Designing a minibinder against an anti-sigma factor antagonist

The starting design is a 91-residue helical minibinder that rests its first and third helices on an anti-sigma factor antagonist from Streptomycetaceae, shown here as what may be a single domain. Every structure and outcome below is computed, not measured.

Target: MDRGVVGTTGRDRLSVAVQQQGHCAIFTPAGELDHHTAELLREPMERSVDEGCTKLVVDCSKLEFCDSTGLNVLLGARLKAEAAGGGVHLAGLRPVVARVFEITGAEAVFTVHDTLAEALAG

Starting design: SKKKKLLEESEEEEEEVAEVILIKMDMVLRILRSVEKTKNVDKARERIRKWFSELFDYAKEKDNEDAYDLVKNSRKRLNDELEKIKEELEQ

Structure prediction before any mutation:
């Protein structure tokens, strides 16, 4: 039986999965990263650095949208990680987000990989 | 000392580059959304000229060559994207 489409879609525009492997923390944002959702990514990234992670990897394969507020989260995380001796890697940017990053030059500020596996190896 | 001064100047320049990138992202998103809705590529090119002129002024005022180069490259890439969109619309 079809339950219909009644749900919570208006409140859950971004989810962030977090995995930790030694000094590496992997964040998988799914949905839209903007001023309404930015803290859902900012908080766990900053916490991971505070807890000693030196390599932050963002799996962007499910990231559907990123505006300047979302980009600012990534830039702030980069600054914090680099101050602790590490850095931020982006992997699997979807074409529409990747194109905006290319046009603006944002991708040159990060270490960008085609796949999560490459980001984890690098 | 000399090393500390160089580090502080490098950090300030990195912040200026980041600020330019953030401003450009909002501009690029607004321009591309507007073209998607209106199909008016020529108006978008005029908006690019005006907005990027202000960004060039900022980079020159800060004497920040990295920021200047980013603005120059971004303007070219956005205009190239608009040309691709225009060709698709004429298809």
């Amino acid at each position: 039986m079809d339950r219909g489409v009644v749900g919570t879609t208006g409140r859950d525009r971004l989810s962030v999965a977090v995995q930790q492997q030694g000094h590496c923390a992997i964040f998988t944002p799914a949905g839209e990263l903007d001023h309404h959702t930015a803290e859902l990514l900012r908080e766990p990234m900053e916490r991971s650095v505070d807890e000693g992670c030196t390599k932050l990897v963002v799996d962007c394969s499910k990231l559907e949208f990123c505006d300047s507020t979302g980009l600012n989260v990534l830039l702030g995380a980069r600054l914090k990680a680099e101050a602790a001796g590490g850095g931020v890697h982006l992997a699997g940017l979807r074409p529409v987000v990747a194109r905006v990053f290319e046009i603006t030059g944002a991708e040159a500020v990060f270490t960008v990989h085609d796949t999560l596996a490459e980001a984890l190896a690098g | 000392s000399k090393k500390k001064k160089l580090l502080e100047e490098s950090e300030e320049e990195e912040e200026e580059v980041a600020e330019v990138i953030l401003i450009k992202m909002d501009m690029v998103l607004r321009i591309l959304r507007s073209v998607e809705k209106t199909k008016n590529v020529d108006k978008a090119r005029e908006r690019i000229r005006k907005w990027f002129s202000e960004l060039f002024d900022y980079a020159k005022e800060k004497d920040n060559e990295d920021a200047y180069d980013l603005v120059k490259n971004s303007r070219k890439r956005l205009n190239d994207e608009l040309e691709k969109i225009k060709e698709e619309l004429e298809q």

On binder helix 1, L22, M25 and L29 cover a largely nonpolar patch that includes target F65, L71, L75 and V100. Binder K24 hydrogen-bonds to the backbone of target T104, and binder D26 to target S68. Helix 3 lies along target residues R99 to T104. Each variant is compared with the parent sequence, the best design so far, and every change names a binder position.

Q: What's the verdict on R77Q, in helix 3?

A: Neutral, with predicted binding about the same. The arginine hydrogen-bonds to the backbone of target E102, whereas glutamine bonds to target R99. Both lie against target I103, so one polar link seems to substitute for another.

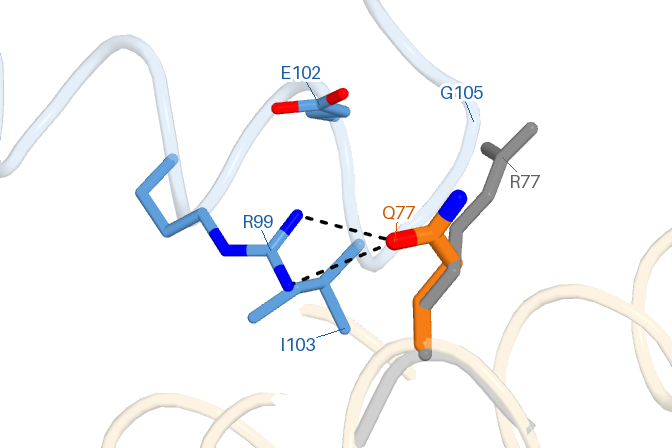
R77Q near target R99, E102 and I103, with the old side chain gray, the new one orange and target residues blue. Here and below, any dashes link polar atoms that lie close in one sampled model; the text goes by what most predictions agree on, which may be fewer bonds.

Q: Does A18L, in helix 1, undermine what the parent sequence does well?

A: No, it builds on it, improving predicted binding. Alanine only grazes target L75, while the longer leucine reaches target V109, probably burying more nonpolar surface. A18L joins the parent sequence.

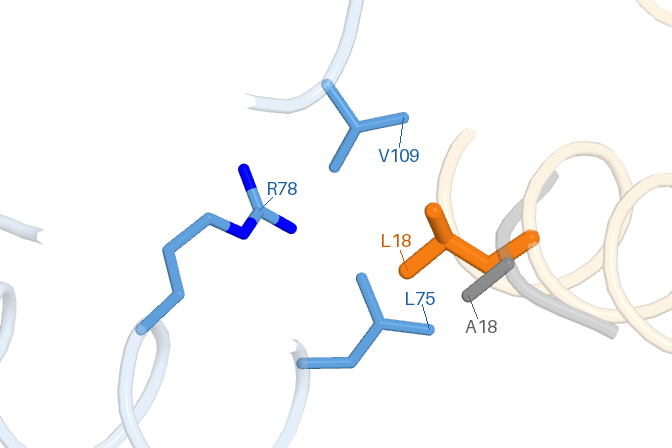
A18L with target L75, R78 and V109.

Q: Do E14A, I21V and K24Y together tend to improve or spoil binding?

A: They spoil it badly in the prediction. Binder position 14 loses its salt bridge to target R78, while valine at 21 still meets target A106. Tyrosine at 24 stays against target T104 but lacks lysine's hydrogen bond to its backbone. That loss may matter, though these changes are not separated here.

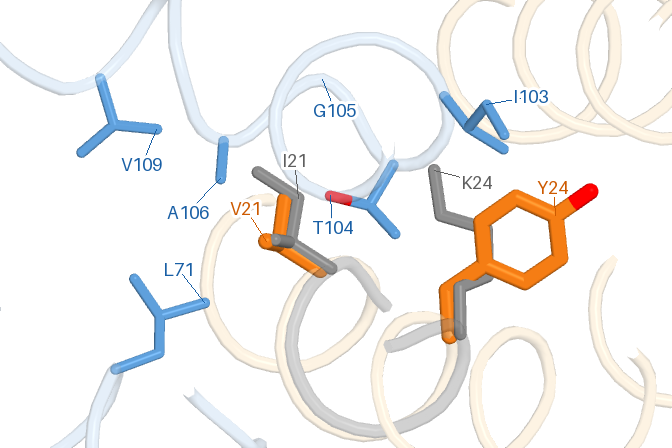
I21V and K24Y near target T104, A106 and V109.

Q: What's the verdict on M25V, L70H and R77K together?

A: Favourable: predicted binding improves. Valine at 25 keeps target D67 and S68, gives up methionine's reach to target L71, V100 and F101, and gains target T104. Binder position 70 only skims the target with either side chain, and lysine at 77 preserves arginine's contacts. Binder D26 also ends up near the like-charged target D67. The smaller valine might let the helix seat better, but no single change can claim the gain. All three enter the parent sequence.

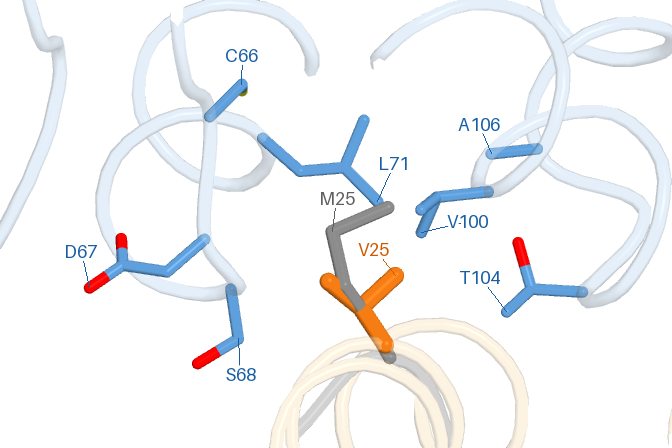
M25V among target D67, S68, L71, V100 and T104.

Q: Does L22A undermine the parent sequence?

A: No, it keeps pace in the prediction. Leucine presses against target S68, L71, N72 and L75, while alanine merely brushes the first three. New contacts from binder I21 to target G105 and binder V28 to target V100 may compensate. The parent sequence keeps leucine.

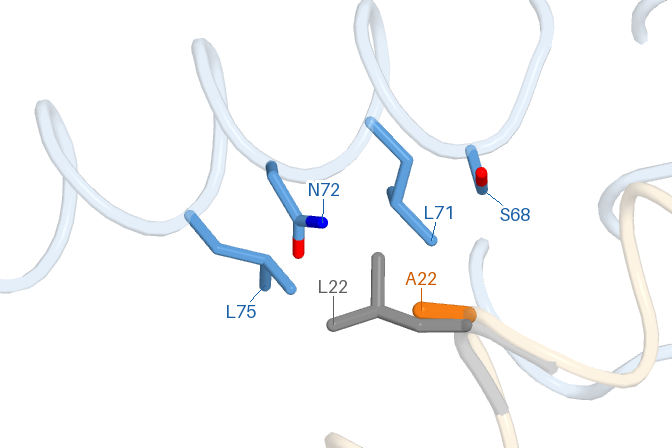
L22A facing target S68, L71, N72 and L75.

Q: Would K2L, L29N and K39G together help or harm binding?

A: Seemingly neither, as modelled. Binder positions 2 and 39 make no lasting target contact before or after. Asparagine at 29 retains leucine's contacts with target F65 and V100, and trades the one with target D67 for a hydrogen bond to the backbone of target C66. An exposed loop backbone can plausibly satisfy such a small amide.

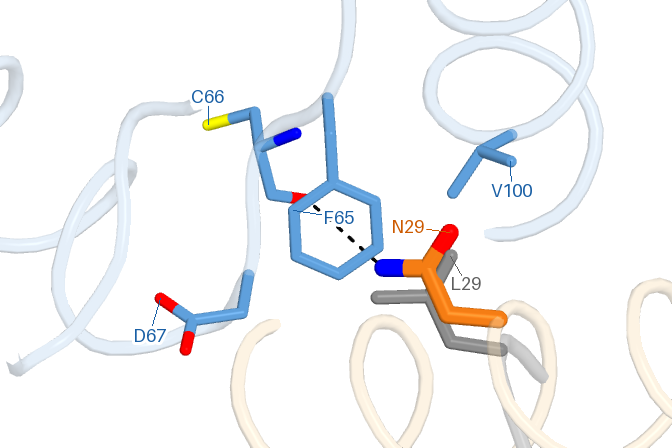
L29N beside target F65, C66, D67 and V100.

Q: How does K37E fare?

A: Predicted binding is essentially unchanged. Neither lysine nor glutamate holds a target contact from this part of helix 1, which probably explains why reversing the charge matters so little.

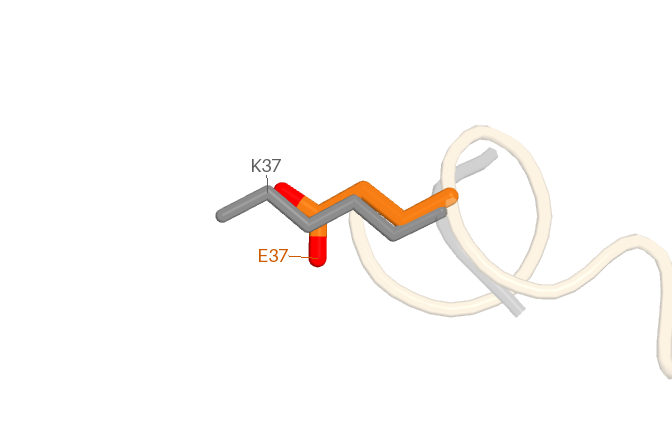
K37E, with no target residue close enough to draw.

Q: Does F56I weaken the parent sequence's hold?

A: No, the modelled binding holds level. This helix 2 position is off the interface with either residue, and the binder appears to tolerate a smaller nonpolar side chain there.

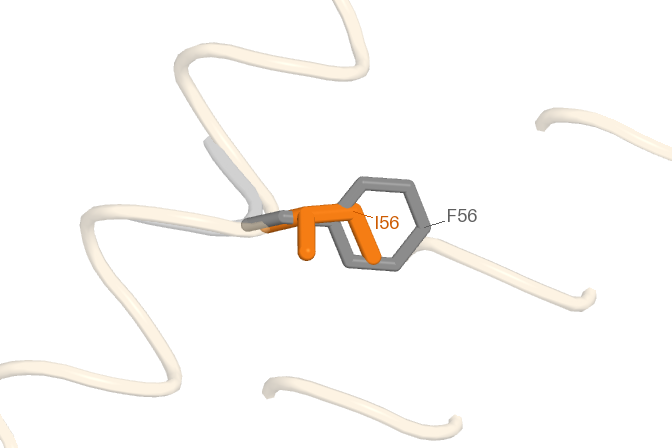
F56I, with no target residue near enough to show.

Q: Do D26P, S74D and E81K together improve or spoil binding?

A: They spoil predicted binding severely, and the binder no longer finds a reliable placement. In the parent sequence, D26 hydrogen-bonds to target S68, S74 bonds to the backbone of target I103, and E81 forms a salt bridge with target R99. Proline can disrupt a helix, aspartate cannot donate serine's hydrogen bond, and lysine would face a like charge. Any of these could contribute, but the new contacts cannot be read.

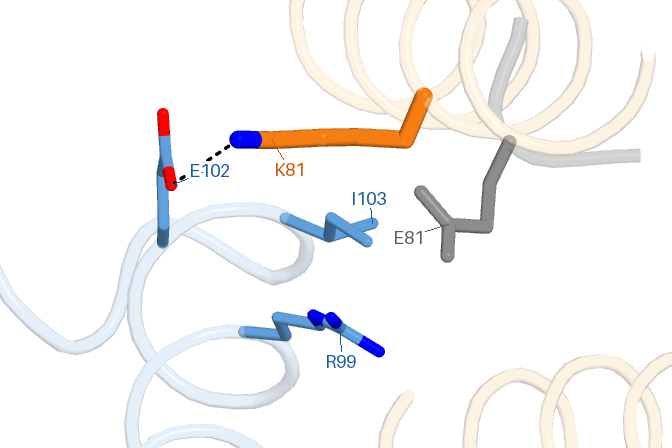
E81K with target R99, E102 and I103.

Q: What's the verdict on L29N by itself?

A: Neutral, with similar predicted binding. Asparagine again meets target F65 and V100 and bonds to the backbone of target C66. Elsewhere, binder R33 gains contact with target F65 and binder E14 loses its salt bridge. The trades appear to balance, and leucine stays.

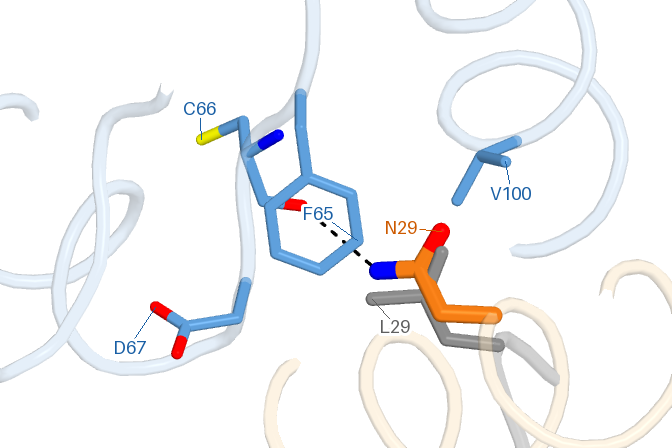
L29N near target F65, C66 and V100.

Q: Does E14R cost the parent sequence anything?

A: Little or nothing, according to the prediction. Glutamate's salt bridge with target R78 disappears, and arginine finds no steady partner. The bridge therefore looks dispensable, making E14A a less likely cause of the earlier large drop.

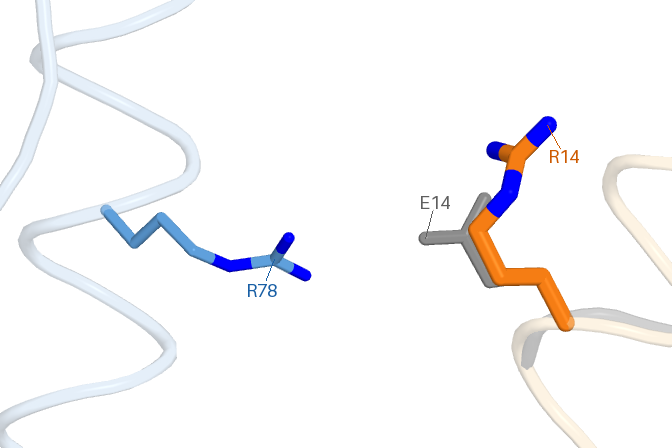
E14R and target R78.

Q: Do V28T, L29K and K77R together help or hurt?

A: They hurt predicted binding greatly. Threonine at 28 keeps target I103 but exchanges target T104 for V100. Lysine at 29 meets the same target residues as leucine, and arginine at 77 the same as lysine. The contacts alone explain little. One possibility is the cost of burying a hydroxyl and a charge near target V100, where asparagine at 29 has a backbone partner to offset its polarity.

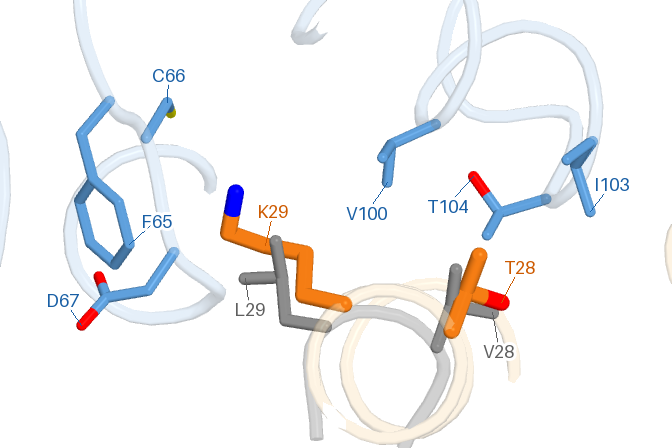
V28T and L29K near target F65, D67, V100 and I103.

Q: How should we judge E14N, I21M and E81L together?

A: As neutral, since predicted binding hardly moves. The binder loses its salt bridges to target R78 and R99, although leucine at 81 still leans on the latter. Methionine at 21 extends beyond target A106 to L71, G105 and V109, while binder L18 loses touch with V109. Added nonpolar contact may offset the missing charge pairs.

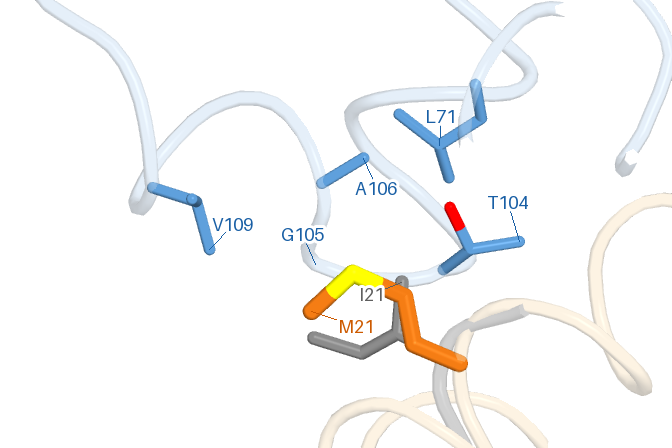
I21M among target L71, G105, A106 and V109.

Q: Does D26Y undermine the parent sequence?

A: Yes, predicted binding falls sharply. Aspartate hydrogen-bonds to target S68, including its backbone, whereas tyrosine only rests against it. Neighbouring contacts shift too, with binder V25 leaving target D67 and S68. This lone change suggests that the short hydrogen-bond acceptor is worth much more than relief from the like charge of target D67.

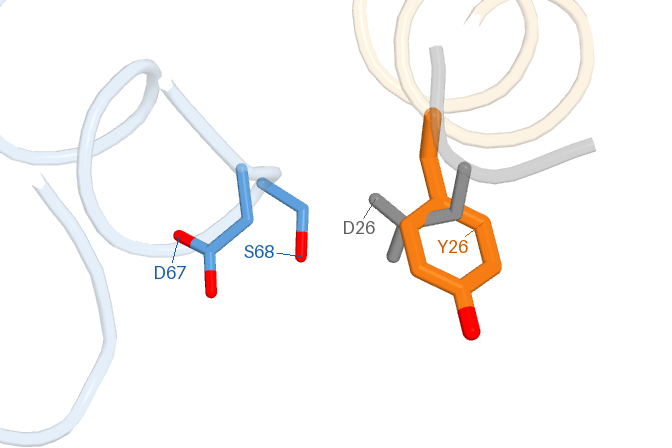
D26Y beside target D67 and S68.

Q: Do L22W, D26M and L29I together tend to improve or spoil binding?

A: They spoil it heavily in the model. Tryptophan at 22 keeps target L71 and L75 and reaches F110, but leaves S68 and N72. Isoleucine at 29 retains only target V100. Methionine at 26 touches target S68 and L71 without aspartate's hydrogen bonds, a loss that echoes D26Y, although the other changes may share the blame.

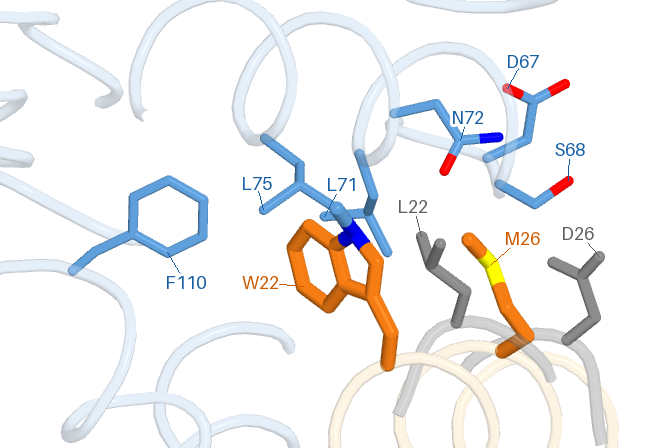
L22W and D26M near target S68, L71, L75 and F110.

Q: What's the verdict on K24I, K77L and E81K together?

A: Unfavourable, with weaker predicted binding. Isoleucine at 24 and leucine at 77 stay against target T104 and I103 respectively, but cannot make the lysines' hydrogen bonds to the backbone of target T104 and E102. Lysine at 81 replaces attraction to target R99 with a like charge. Each is a plausible cost, and their shares are unknown.

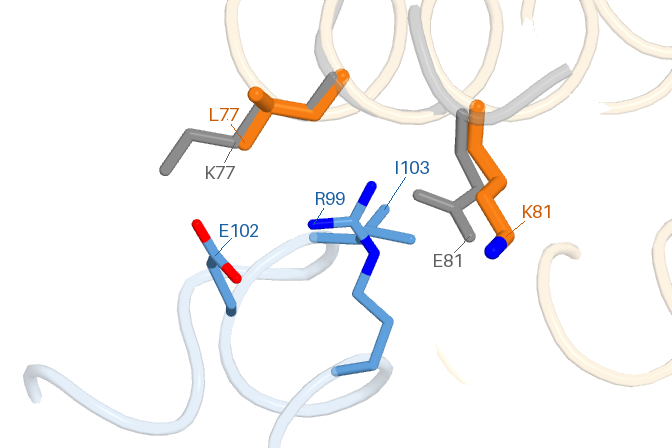
K77L and E81K near target R99, E102 and I103.

Q: Does I48T set the parent sequence back?

A: No, it keeps pace in predicted binding. Neither isoleucine nor threonine engages the target from this helix 2 position, so the interface is probably little affected.

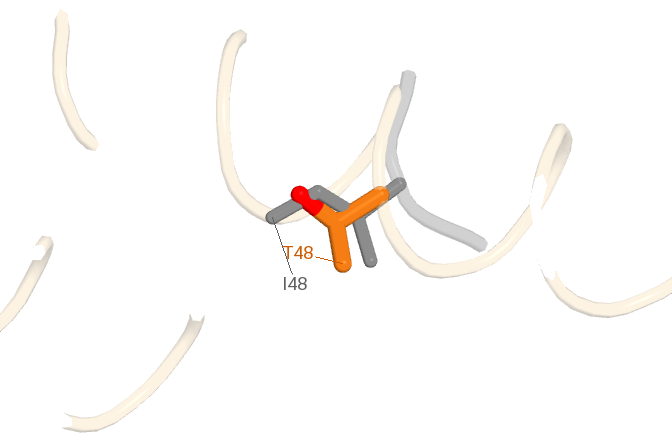
I48T, with no target residue within drawing range.

Q: Do E14R, L22P and K39G together improve or spoil binding?

A: They weaken predicted binding. Position 14 again loses its bridge to target R78, and position 39 remains off the interface. Proline at 22 keeps target S68, L71 and N72 but loses L75. Since E14R and K39G each appear in neutral variants, proline is the likeliest cause. Alanine is tolerated here, so helix strain is a better guess than lost contact.

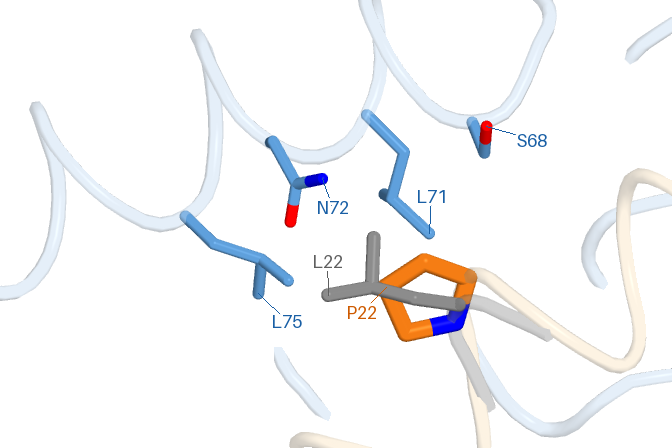
L22P facing target S68, L71, N72 and L75.

The best design overall carries A18L, M25V, L70H and R77K. It is predicted to bind far better than the starting design, with a confidently modelled interface.

Final design: SKKKKLLEESEEEEEEVLEVILIKVDMVLRILRSVEKTKNVDKARERIRKWFSELFDYAKEKDNEDAYDHVKNSRKKLNDELEKIKEELEQ

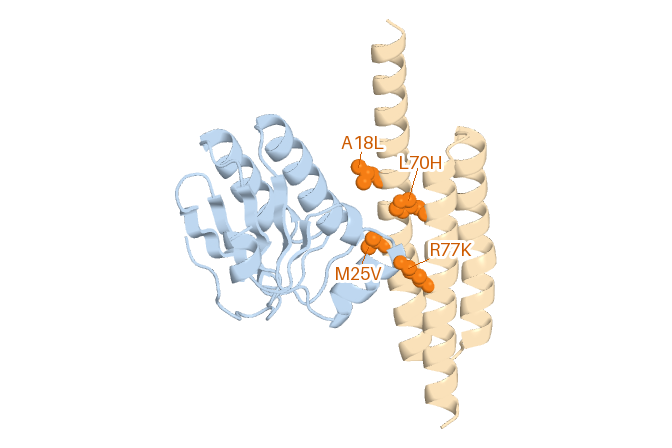
The final complex, with the target pale blue, the binder pale orange and side chains that differ from the start as orange spheres.

The predictions favour a nonpolar face on binder helix 1, with leucine at 18 reaching target V109 and nonpolar side chains at 21, 22, 25 and 28 covering the surface from target S68 and L71 to I103 and A106. Valine at 25 belongs to an improved combination, though it is never tested alone. Position 29 accepts leucine or asparagine against target F65 and V100.

Among polar contacts, the clearest preference is for aspartate at binder position 26, hydrogen-bonded to target S68. With less certainty, the predictions favour hydrogen-bond donors at binder positions 24, 74 and 77, facing the target stretch from R99 to T104, and glutamate or a neutral residue at 81 beside target R99. The salt bridge from binder E14 appears optional.

Above all, the predictions argue against replacing binder D26 with a bulky side chain. From combined changes, they also caution against proline in helix 1, lysine at 81, and threonine at 28 together with lysine at 29. The changes tried away from the interface offer no predicted gain.